The starting design is an 84-residue helical minibinder that lies with its first and third helices against a bacterial universal stress protein.

Target sequence: MSKIKSILYATDLSESAKPALSWAISLAEQYDATISIIHIIPDMIEEISASMGYDLSAHYNMDELKDLNKEGQNDAKDAIKERIKSVCDEKKDEFPSCQLDFNKIIIKAGHPVQRIIEAADDGNFDIVVMGTHGHGFIDNLLLGSVARGVVQKCTVPVLTIRLPSQ

Starting binder: NNEEELDRILIEIIMSFFRAFFDAYADENATFEDLLEALQEIIDEFAGYPELKDFTERLAKIIGDDYLYYAFGDDAEDVAEDNQ

Backbone model:
Amino acid sequence: MSKIKSILYATDLSESAKPALSWAISLAEQYDATISIIHIIPDMIEEISASMGYDLSAHYNMDELKDLNKEGQNDAKDAIKERIKSVCDEKKDEFPSCQLDFNKIIIKAGHPVQRIIEAADDGNFDIVVMGTHGHGFIDNLLLGSVARGVVQKCTVPVLTIRLPSQ
Amino acid sequence: NNEEELDRILIEIIMSFFRAFFDAYADENATFEDLLEALQEIIDEFAGYPELKDFTERLAKIIGDDYLYYAFGDDAEDVAEDNQ
Repeated sequence: MSKIKSILYATDLSESAKPALSWAISLAEQYDATISIIHIIPDMIEEISASMGYDLSAHYNMDELKDLNKEGQNDAKDAIKERIKSVCDEKKDEFPSCQLDFNKIIIKAGHPVQRIIEAADDGNFDIVVMGTHGHGFIDNLLLGSVARGVVQKCTVPVLTIRLPSQ
Repeated sequence: NNEEELDRILIEIIMSFFRAFFDAYADENATFEDLLEALQEIIDEFAGYPELKDFTERLAKIIGDDYLYYAFGDDAEDVAEDNQ
């Protein structure tokens, strides 16, 4: 019989992701489980290389781009941690014992599907909770690309929370 | 040296994109529309280089990429509807 003791909540920090957080909190209260929050910062070198169809490493200034990419990711990690804490503080009426530990916020850079799956496998989580869509929701789409990829490839159970229409 | 000059311009565009993205990403008051506007201004600044047309078109595609939408908040729905 499966017990839920460790929940991985994947968030894109959108307002439409908040119902998924509420579900994760409800599960955590019911099962006396812990929540770890994961957010993935896109790797801009990887995104641009994929869009261009070639490896940017052939360009003359790759060290400078790599340094800028790392510096930007580090600065963003601190800002994102504060945003996540603020979201948790707003939810304290629904989850009065929500005390988010810094060790339970996972912020990594890379491709969201890959990093979420890696975190779920490496961290011994019992379930992943996420919304079905992030930003850029288009009517009649069944799942956004990140949620679809995670559902297809993750070896840990995935709970997808359908976002409100409209 | 035209190839070297073009490479330098490409790197400058990419670095401008990185700074605009991370500045907006770290600013809790920045919206997705603010980021799109900044990125579009960068693309427009280099629109006078026809040899960069394919490059700037591919960069503009990144703006519509689901993974960049993954990084931002509620304004993405409004932008996606307007991009029809």

Helix 1 of the binder lays I11, I14, M15, F18, F21 and F22 along a largely hydrophobic target surface that includes M44, I48, L65 and L68, while its Y25 hydrogen bonds to target H39. From helix 3, F55, L59 and I62 gather around target I48 and M52, and Y67 and Y70 reach target P112.

All structures and binding effects here are computed predictions, with nothing measured at the bench. Each mutant is built on and compared with the parent sequence, meaning the best binder up to that point.

The first mutant combines F to I at position 21, R to K at position 58 and G to N at position 73, and it scores below the start. Originally F21 rests on target P42 and M44, R58 hydrogen bonds with target S51 and M52, and the loop residue G73 grazes target S14. The mutant cannot be placed reliably, so the loss cannot be traced to any one change.

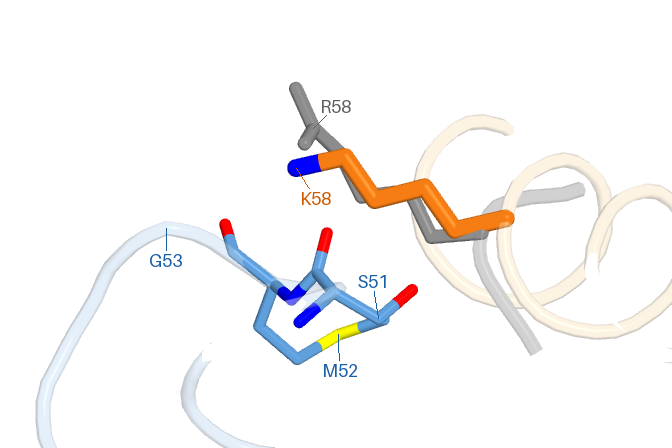
R to K at position 58, overlaid on the parent's pose near target S51, M52 and G53, with the old side chain gray, the new one orange and target residues blue. Only one of the repeated predictions is pictured each time, with dashes for its possible hydrogen bonds; only those that persist from model to model count as bonds in the text.

A single change, F to L at position 21, is predicted to be harmless. Leucine keeps target M44 but gives up P42, and the binder shifts. A smaller hydrophobic side chain seems adequate at this point on helix 1, but it brings no advantage and F21 stays.

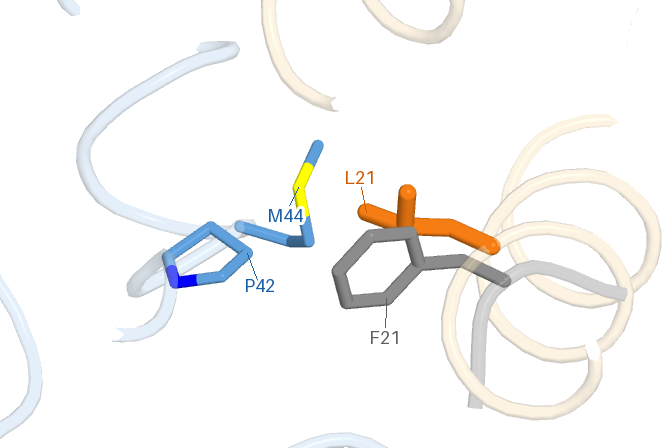
F to L at position 21, beside target P42 and M44.

With E to Y at position 77, predicted affinity is essentially unchanged. The glutamate in helix 4 only brushes target G136 and F137, whereas tyrosine lies against H133, G134 and H135 of the same loop. The added packing brings no evident benefit, and the change is set aside.

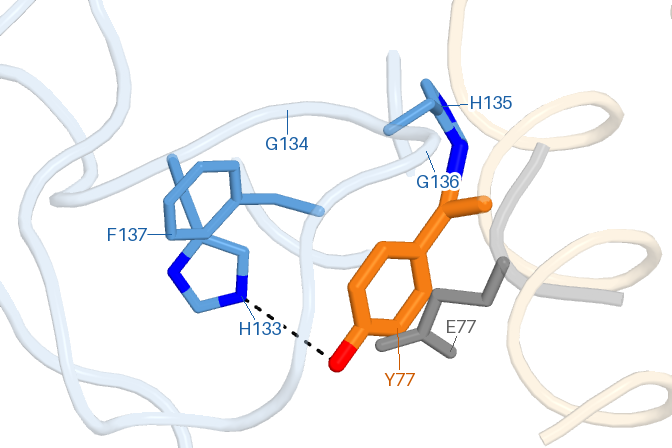
E to Y at position 77, along the target loop from H133 to F137.

Changing D to T at position 7 scores level with the parent sequence. Near the start of helix 1, a glancing contact with target H59 gives way to packing against target Y60 as the pose adjusts. Threonine may bury too little surface there to matter, and it is not kept.

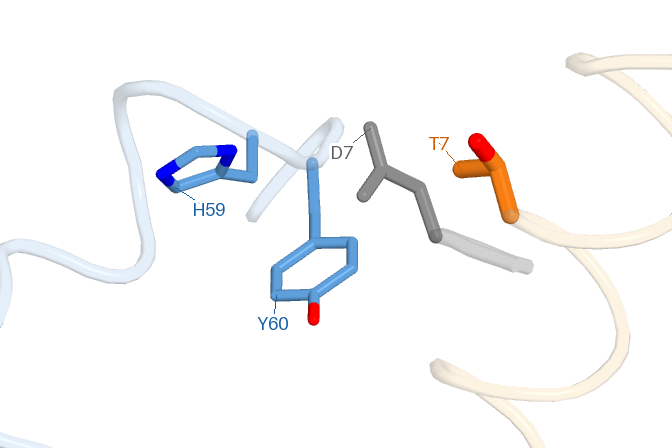
D to T at position 7, with target H59 and Y60.

Pairing F to L at position 22 with F to N at position 72 is predicted to be harmful. In the parent, F22 covers target M44, G72 and Q73, while the binder's F72 hardly reaches target D12. A glycine leaves an open patch on a helix that a flat ring can cover well, which may favor F22. That is tentative, since two rings go at once and the mutant has no dependable pose.

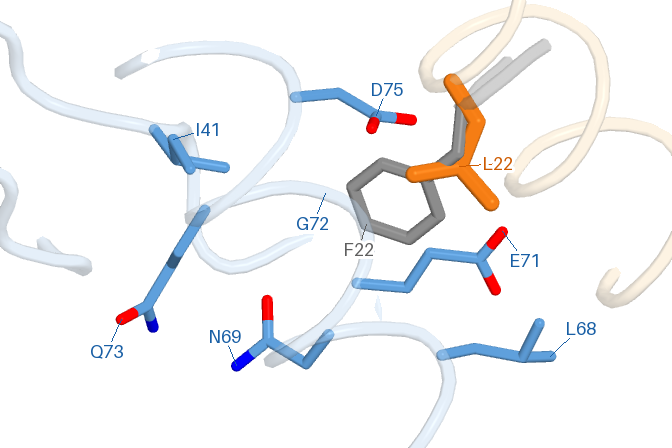
F to L at position 22, among target residues including L68, G72 and Q73.

Predicted affinity increases with E to P at position 28. Both residues, in the loop after helix 1, lean on target R83, but the binder resettles and its L10 meets target Y60. Proline may help by restricting the loop's backbone, though the contacts alone do not explain the gain. This mutant becomes the parent sequence.

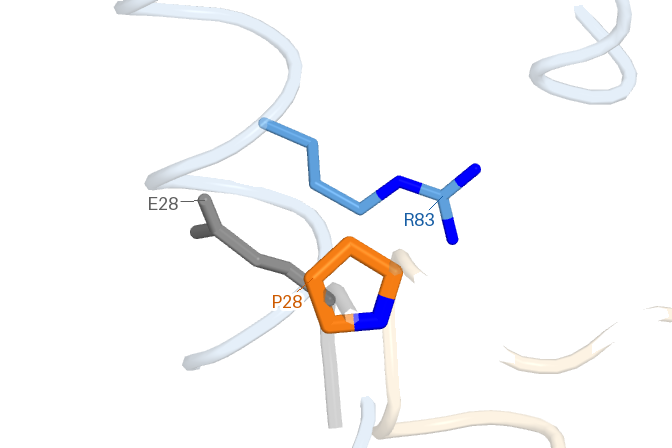
E to P at position 28, next to target R83.

The next mutant carries L to W at position 59 and D to S at position 78, and its predicted binding is weaker. L59 sits against target I48 and M52, while D78 in helix 4 has no consistent partner. No trustworthy pose emerges. Tryptophan could be too bulky between the packed helices, although the serine may also contribute.

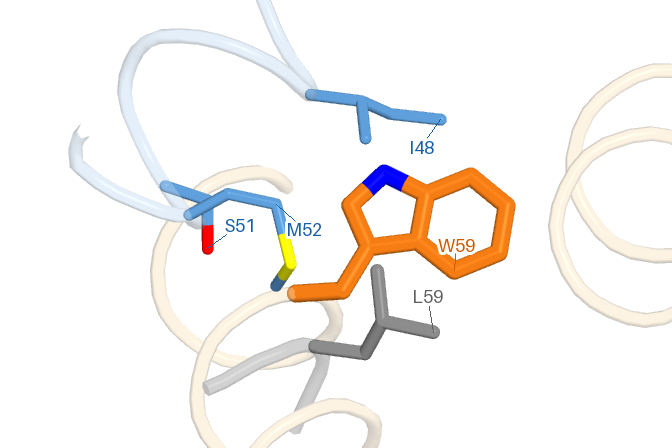
L to W at position 59, overlaid on the parent's pose by target I48, S51 and M52.

On its own, F to W at position 55 scores below the parent sequence. F55 in helix 3 touches target M52, a favorable pairing of aromatic ring and methionine. With tryptophan the binder's placement becomes uncertain, suggesting that the larger ring does not fit.

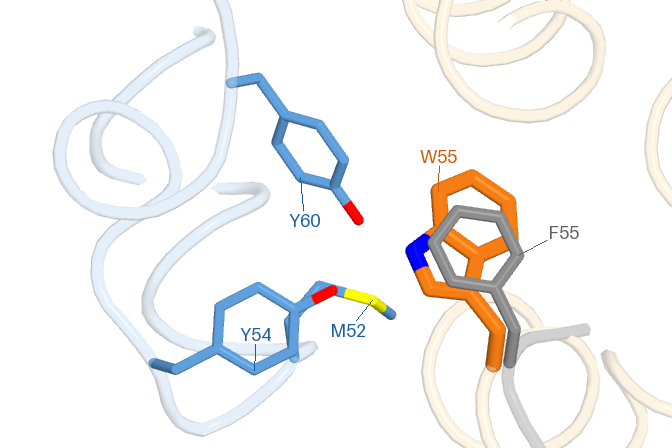
F to W at position 55, overlaid on the parent's pose near target M52, Y54 and Y60.

For Y to E at position 70, predicted affinity decreases. The parent's tyrosine lies against target P42 and P112, and the mutant finds no convincing pose. Prolines offer good surfaces for an aromatic ring, so glutamate probably sacrifices that packing while bringing a negative charge near target E47.

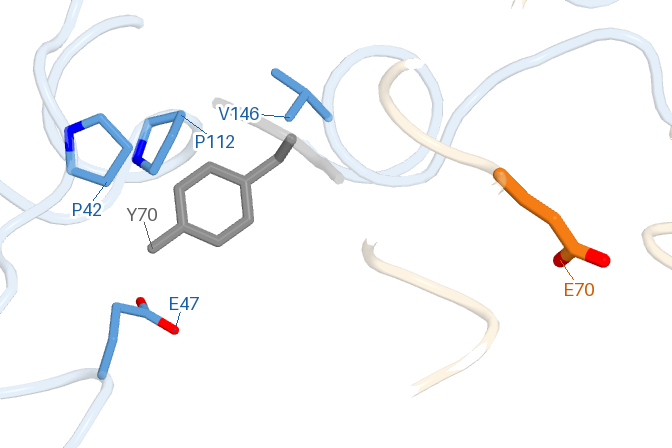
Y to E at position 70, overlaid on the parent's pose among target P42, E47, P112 and V146.

Together, L to G at position 10 and D to A at position 82 are predicted to be helpful. Glycine gives up most of the leucine's contact with target Y60, and position 82 has no stable contact before or after. The pose moves, letting binder I62 meet target E47 and form a backbone hydrogen bond to target S51. The benefit may be indirect, as neither site explains it locally. Both changes are carried forward.

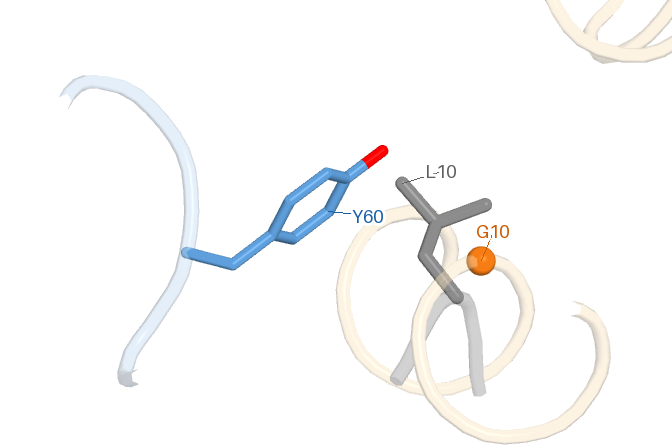
L to G at position 10, beside target Y60.

Two charge reversals, D to R at position 7 and R to E at position 58, make predicted binding weaker. R7 settles against target Y60, which the aspartate only skimmed. E58 still touches target M52 but loses the hydrogen bond to its backbone. Glutamate cannot donate to a carbonyl as arginine can, which makes position 58 the likelier cause, although it is not tested alone.

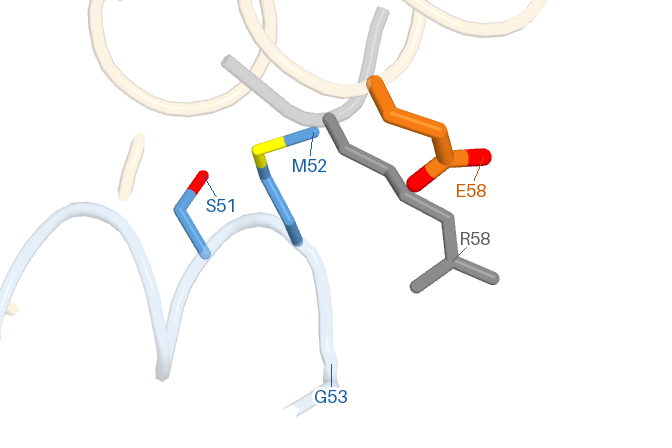
R to E at position 58, with target S51, M52 and G53.

The mutant with D to V at position 74 scores above the parent sequence. The aspartate, in the loop after helix 3, makes only marginal contact with target G134. In a shifted pose, valine nestles against target F137 and I138. The gain plausibly comes from covering this hydrophobic patch, which suits a carboxylate poorly. V74 is retained.

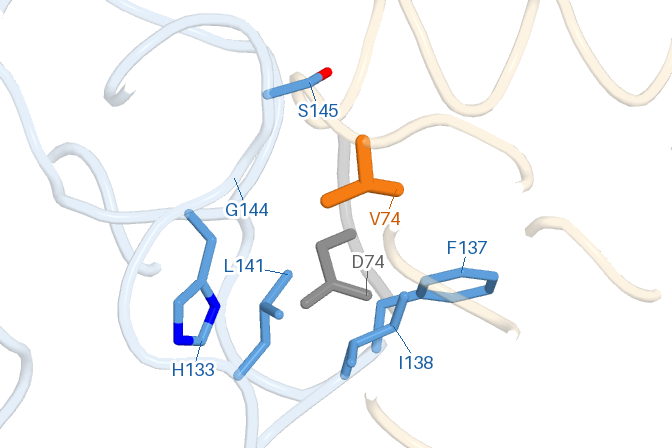
D to V at position 74, with the old binder overlaid on the new pose near target F137, I138 and L141.

Predicted binding is stronger after I to Q at position 11. Isoleucine simply contacts target Y60. Glutamine preserves that contact and adds hydrogen bonds to the target's N61 backbone and to E64, while binder D7 gains one to target H59. This edge of the interface appears to reward a side chain that can both pack and satisfy polar groups. Q11 joins the parent sequence.

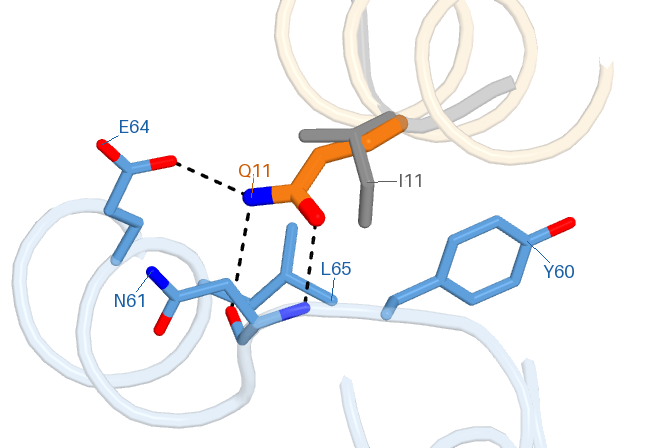
I to Q at position 11, among target Y60, N61, E64 and L65.

Changing Y to I at position 69 is predicted to be harmful. The tyrosine in helix 3 spans target P112 and V146, and isoleucine holds on to neither, perhaps because its short, beta-branched side chain lacks the reach. Binder G73 and D75 find new contacts, but A71 loses its backbone pairing with target L13.

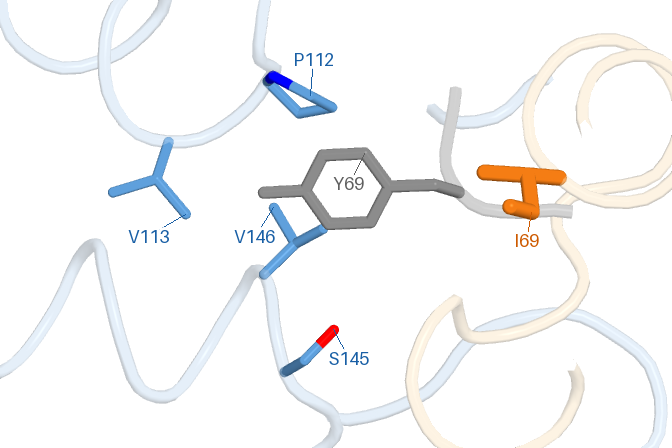
Y to I at position 69, facing target P112, V113, S145 and V146.

When Y to K at position 25 comes with F to Y at position 32, predicted affinity decreases sharply. Y25 hydrogen bonds to target H39 while fitting among target L13, I41, A76 and I80. Lysine keeps the hydrogen bond but none of the packing, and binder A71 loses its hold on target L13. Y32 in helix 2 gains a contact with target F137. The vacated hydrophobic pocket is the most plausible cause, though the two changes are not separated.

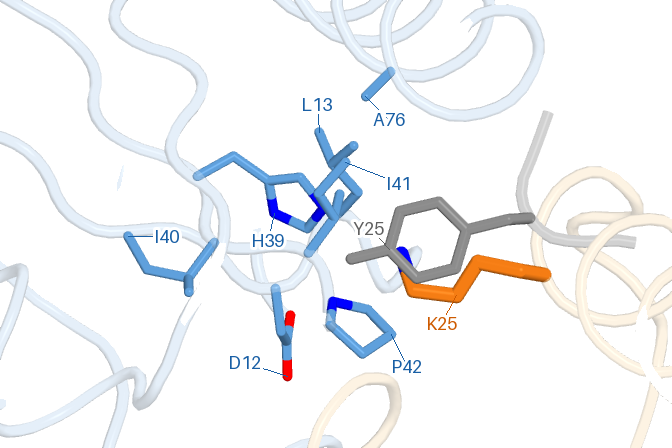
Y to K at position 25, with target residues including L13, H39, I41 and A76.

A mutant with D to R at position 7, F to I at position 18 and D to I at position 66 scores above the parent sequence. R7 hydrogen bonds to the backbone of target H59 and lies along Y60. I18 retains target M44, I48 and L68, losing I45. At position 66, an aspartate close to the like charge of target E47 becomes an isoleucine packed against target P42, M44 and E47. Trading repulsion for hydrophobic contact is an attractive explanation, but the credit belongs to the set, and all three are kept. R7's presence here also strengthens the suspicion that E58 caused the earlier loss.

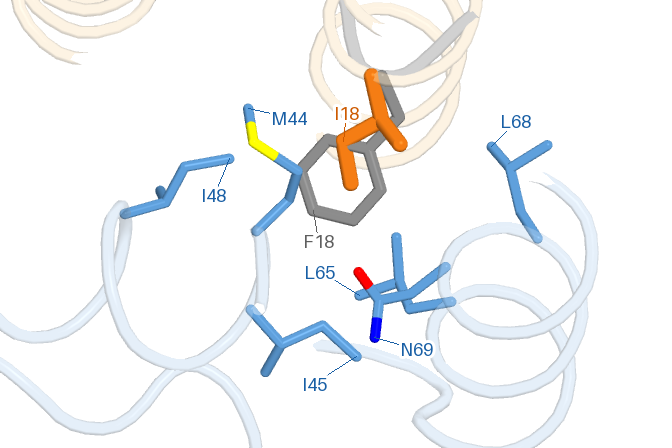
F to I at position 18, among target residues including M44, I45, I48 and L68.

Y to L at position 69 leaves predicted binding about the same. Leucine lets go of target V146 but still reaches P112, which isoleucine did not. Contact with that proline therefore seems to matter more than having an aromatic ring. The parent sequence keeps Y69.

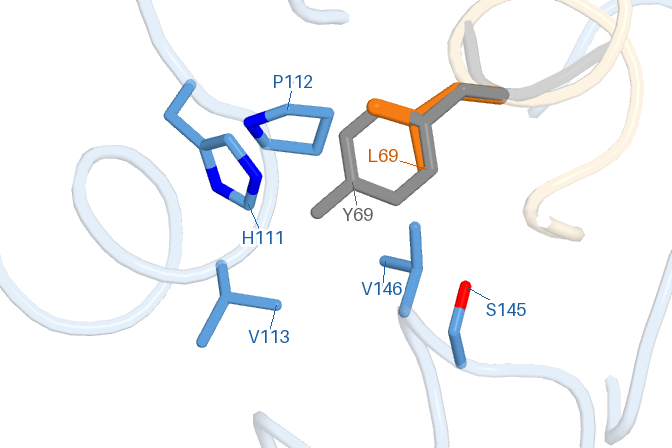
Y to L at position 69, near target H111, P112 and V146.

The change of L to N at position 59 is predicted to be harmless. Leucine's packing against target I48 dwindles to light contact with I48 and M52, so it apparently contributes little here. This fits the idea that any trouble with tryptophan came from its size. L59 stays.

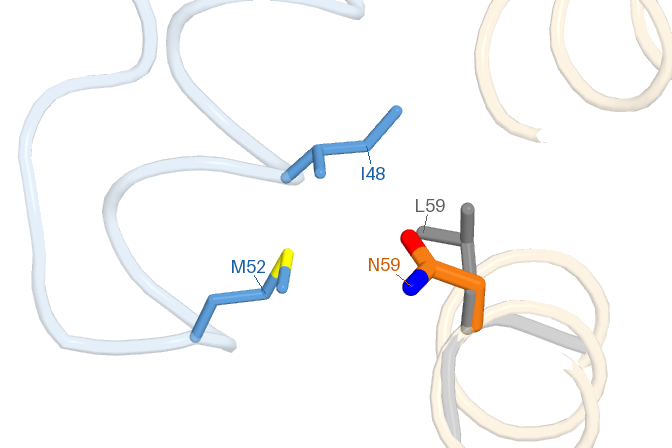
L to N at position 59, beside target I48 and M52.

The best design overall is the mutant that introduced R7, I18 and I66, which also inherits G10, Q11, P28, V74 and A82. It scores far above the start, and its interface is predicted with confidence.

Final binder: NNEEELRRIGQEIIMSFIRAFFDAYADPNATFEDLLEALQEIIDEFAGYPELKDFTERLAKIIGDIYLYYAFGVDAEDVAEANQ

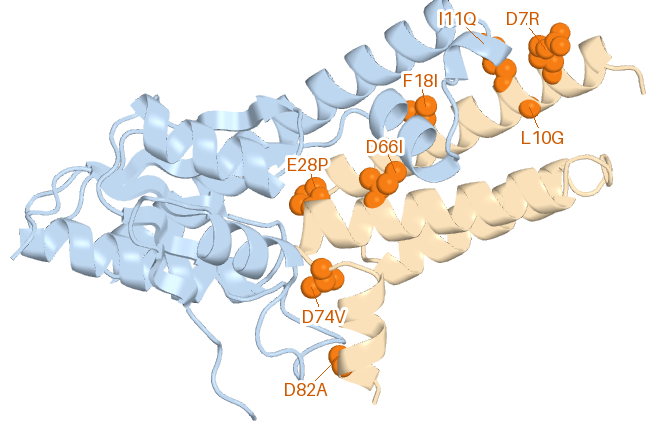
The whole final complex, with the target pale blue, the binder pale orange and side chains that differ from the start as orange spheres.

The predictions favor a binder that covers the target's P42, M44, I48, M52, L65 and L68 with hydrophobic side chains, supplied by positions 14, 15, 18, 21 and 22 on helix 1 and positions 55, 62 and 66 on helix 3. Aromatic residues look best retained at binder positions 22, 55 and 70, and above all at 25, where tyrosine both packs and hydrogen bonds. Position 69 appears to need enough reach for target P112, from tyrosine or leucine, and position 74 does better with valine facing the target's hydrophobic loop around I138.

Around that core, the predictions favor hydrogen bond donors: glutamine at position 11 for target N61 and E64 and, less certainly, arginines at 7 and 58 for the target backbone. They argue against tryptophan at 55 and possibly 59, isoleucine at 69, and acidic side chains at 70 and 74, and probably at 58 and 66 too. Positions 21 and 59 tolerate leucine and asparagine respectively, while extra contact at the periphery, as at 77, does not by itself raise predicted affinity.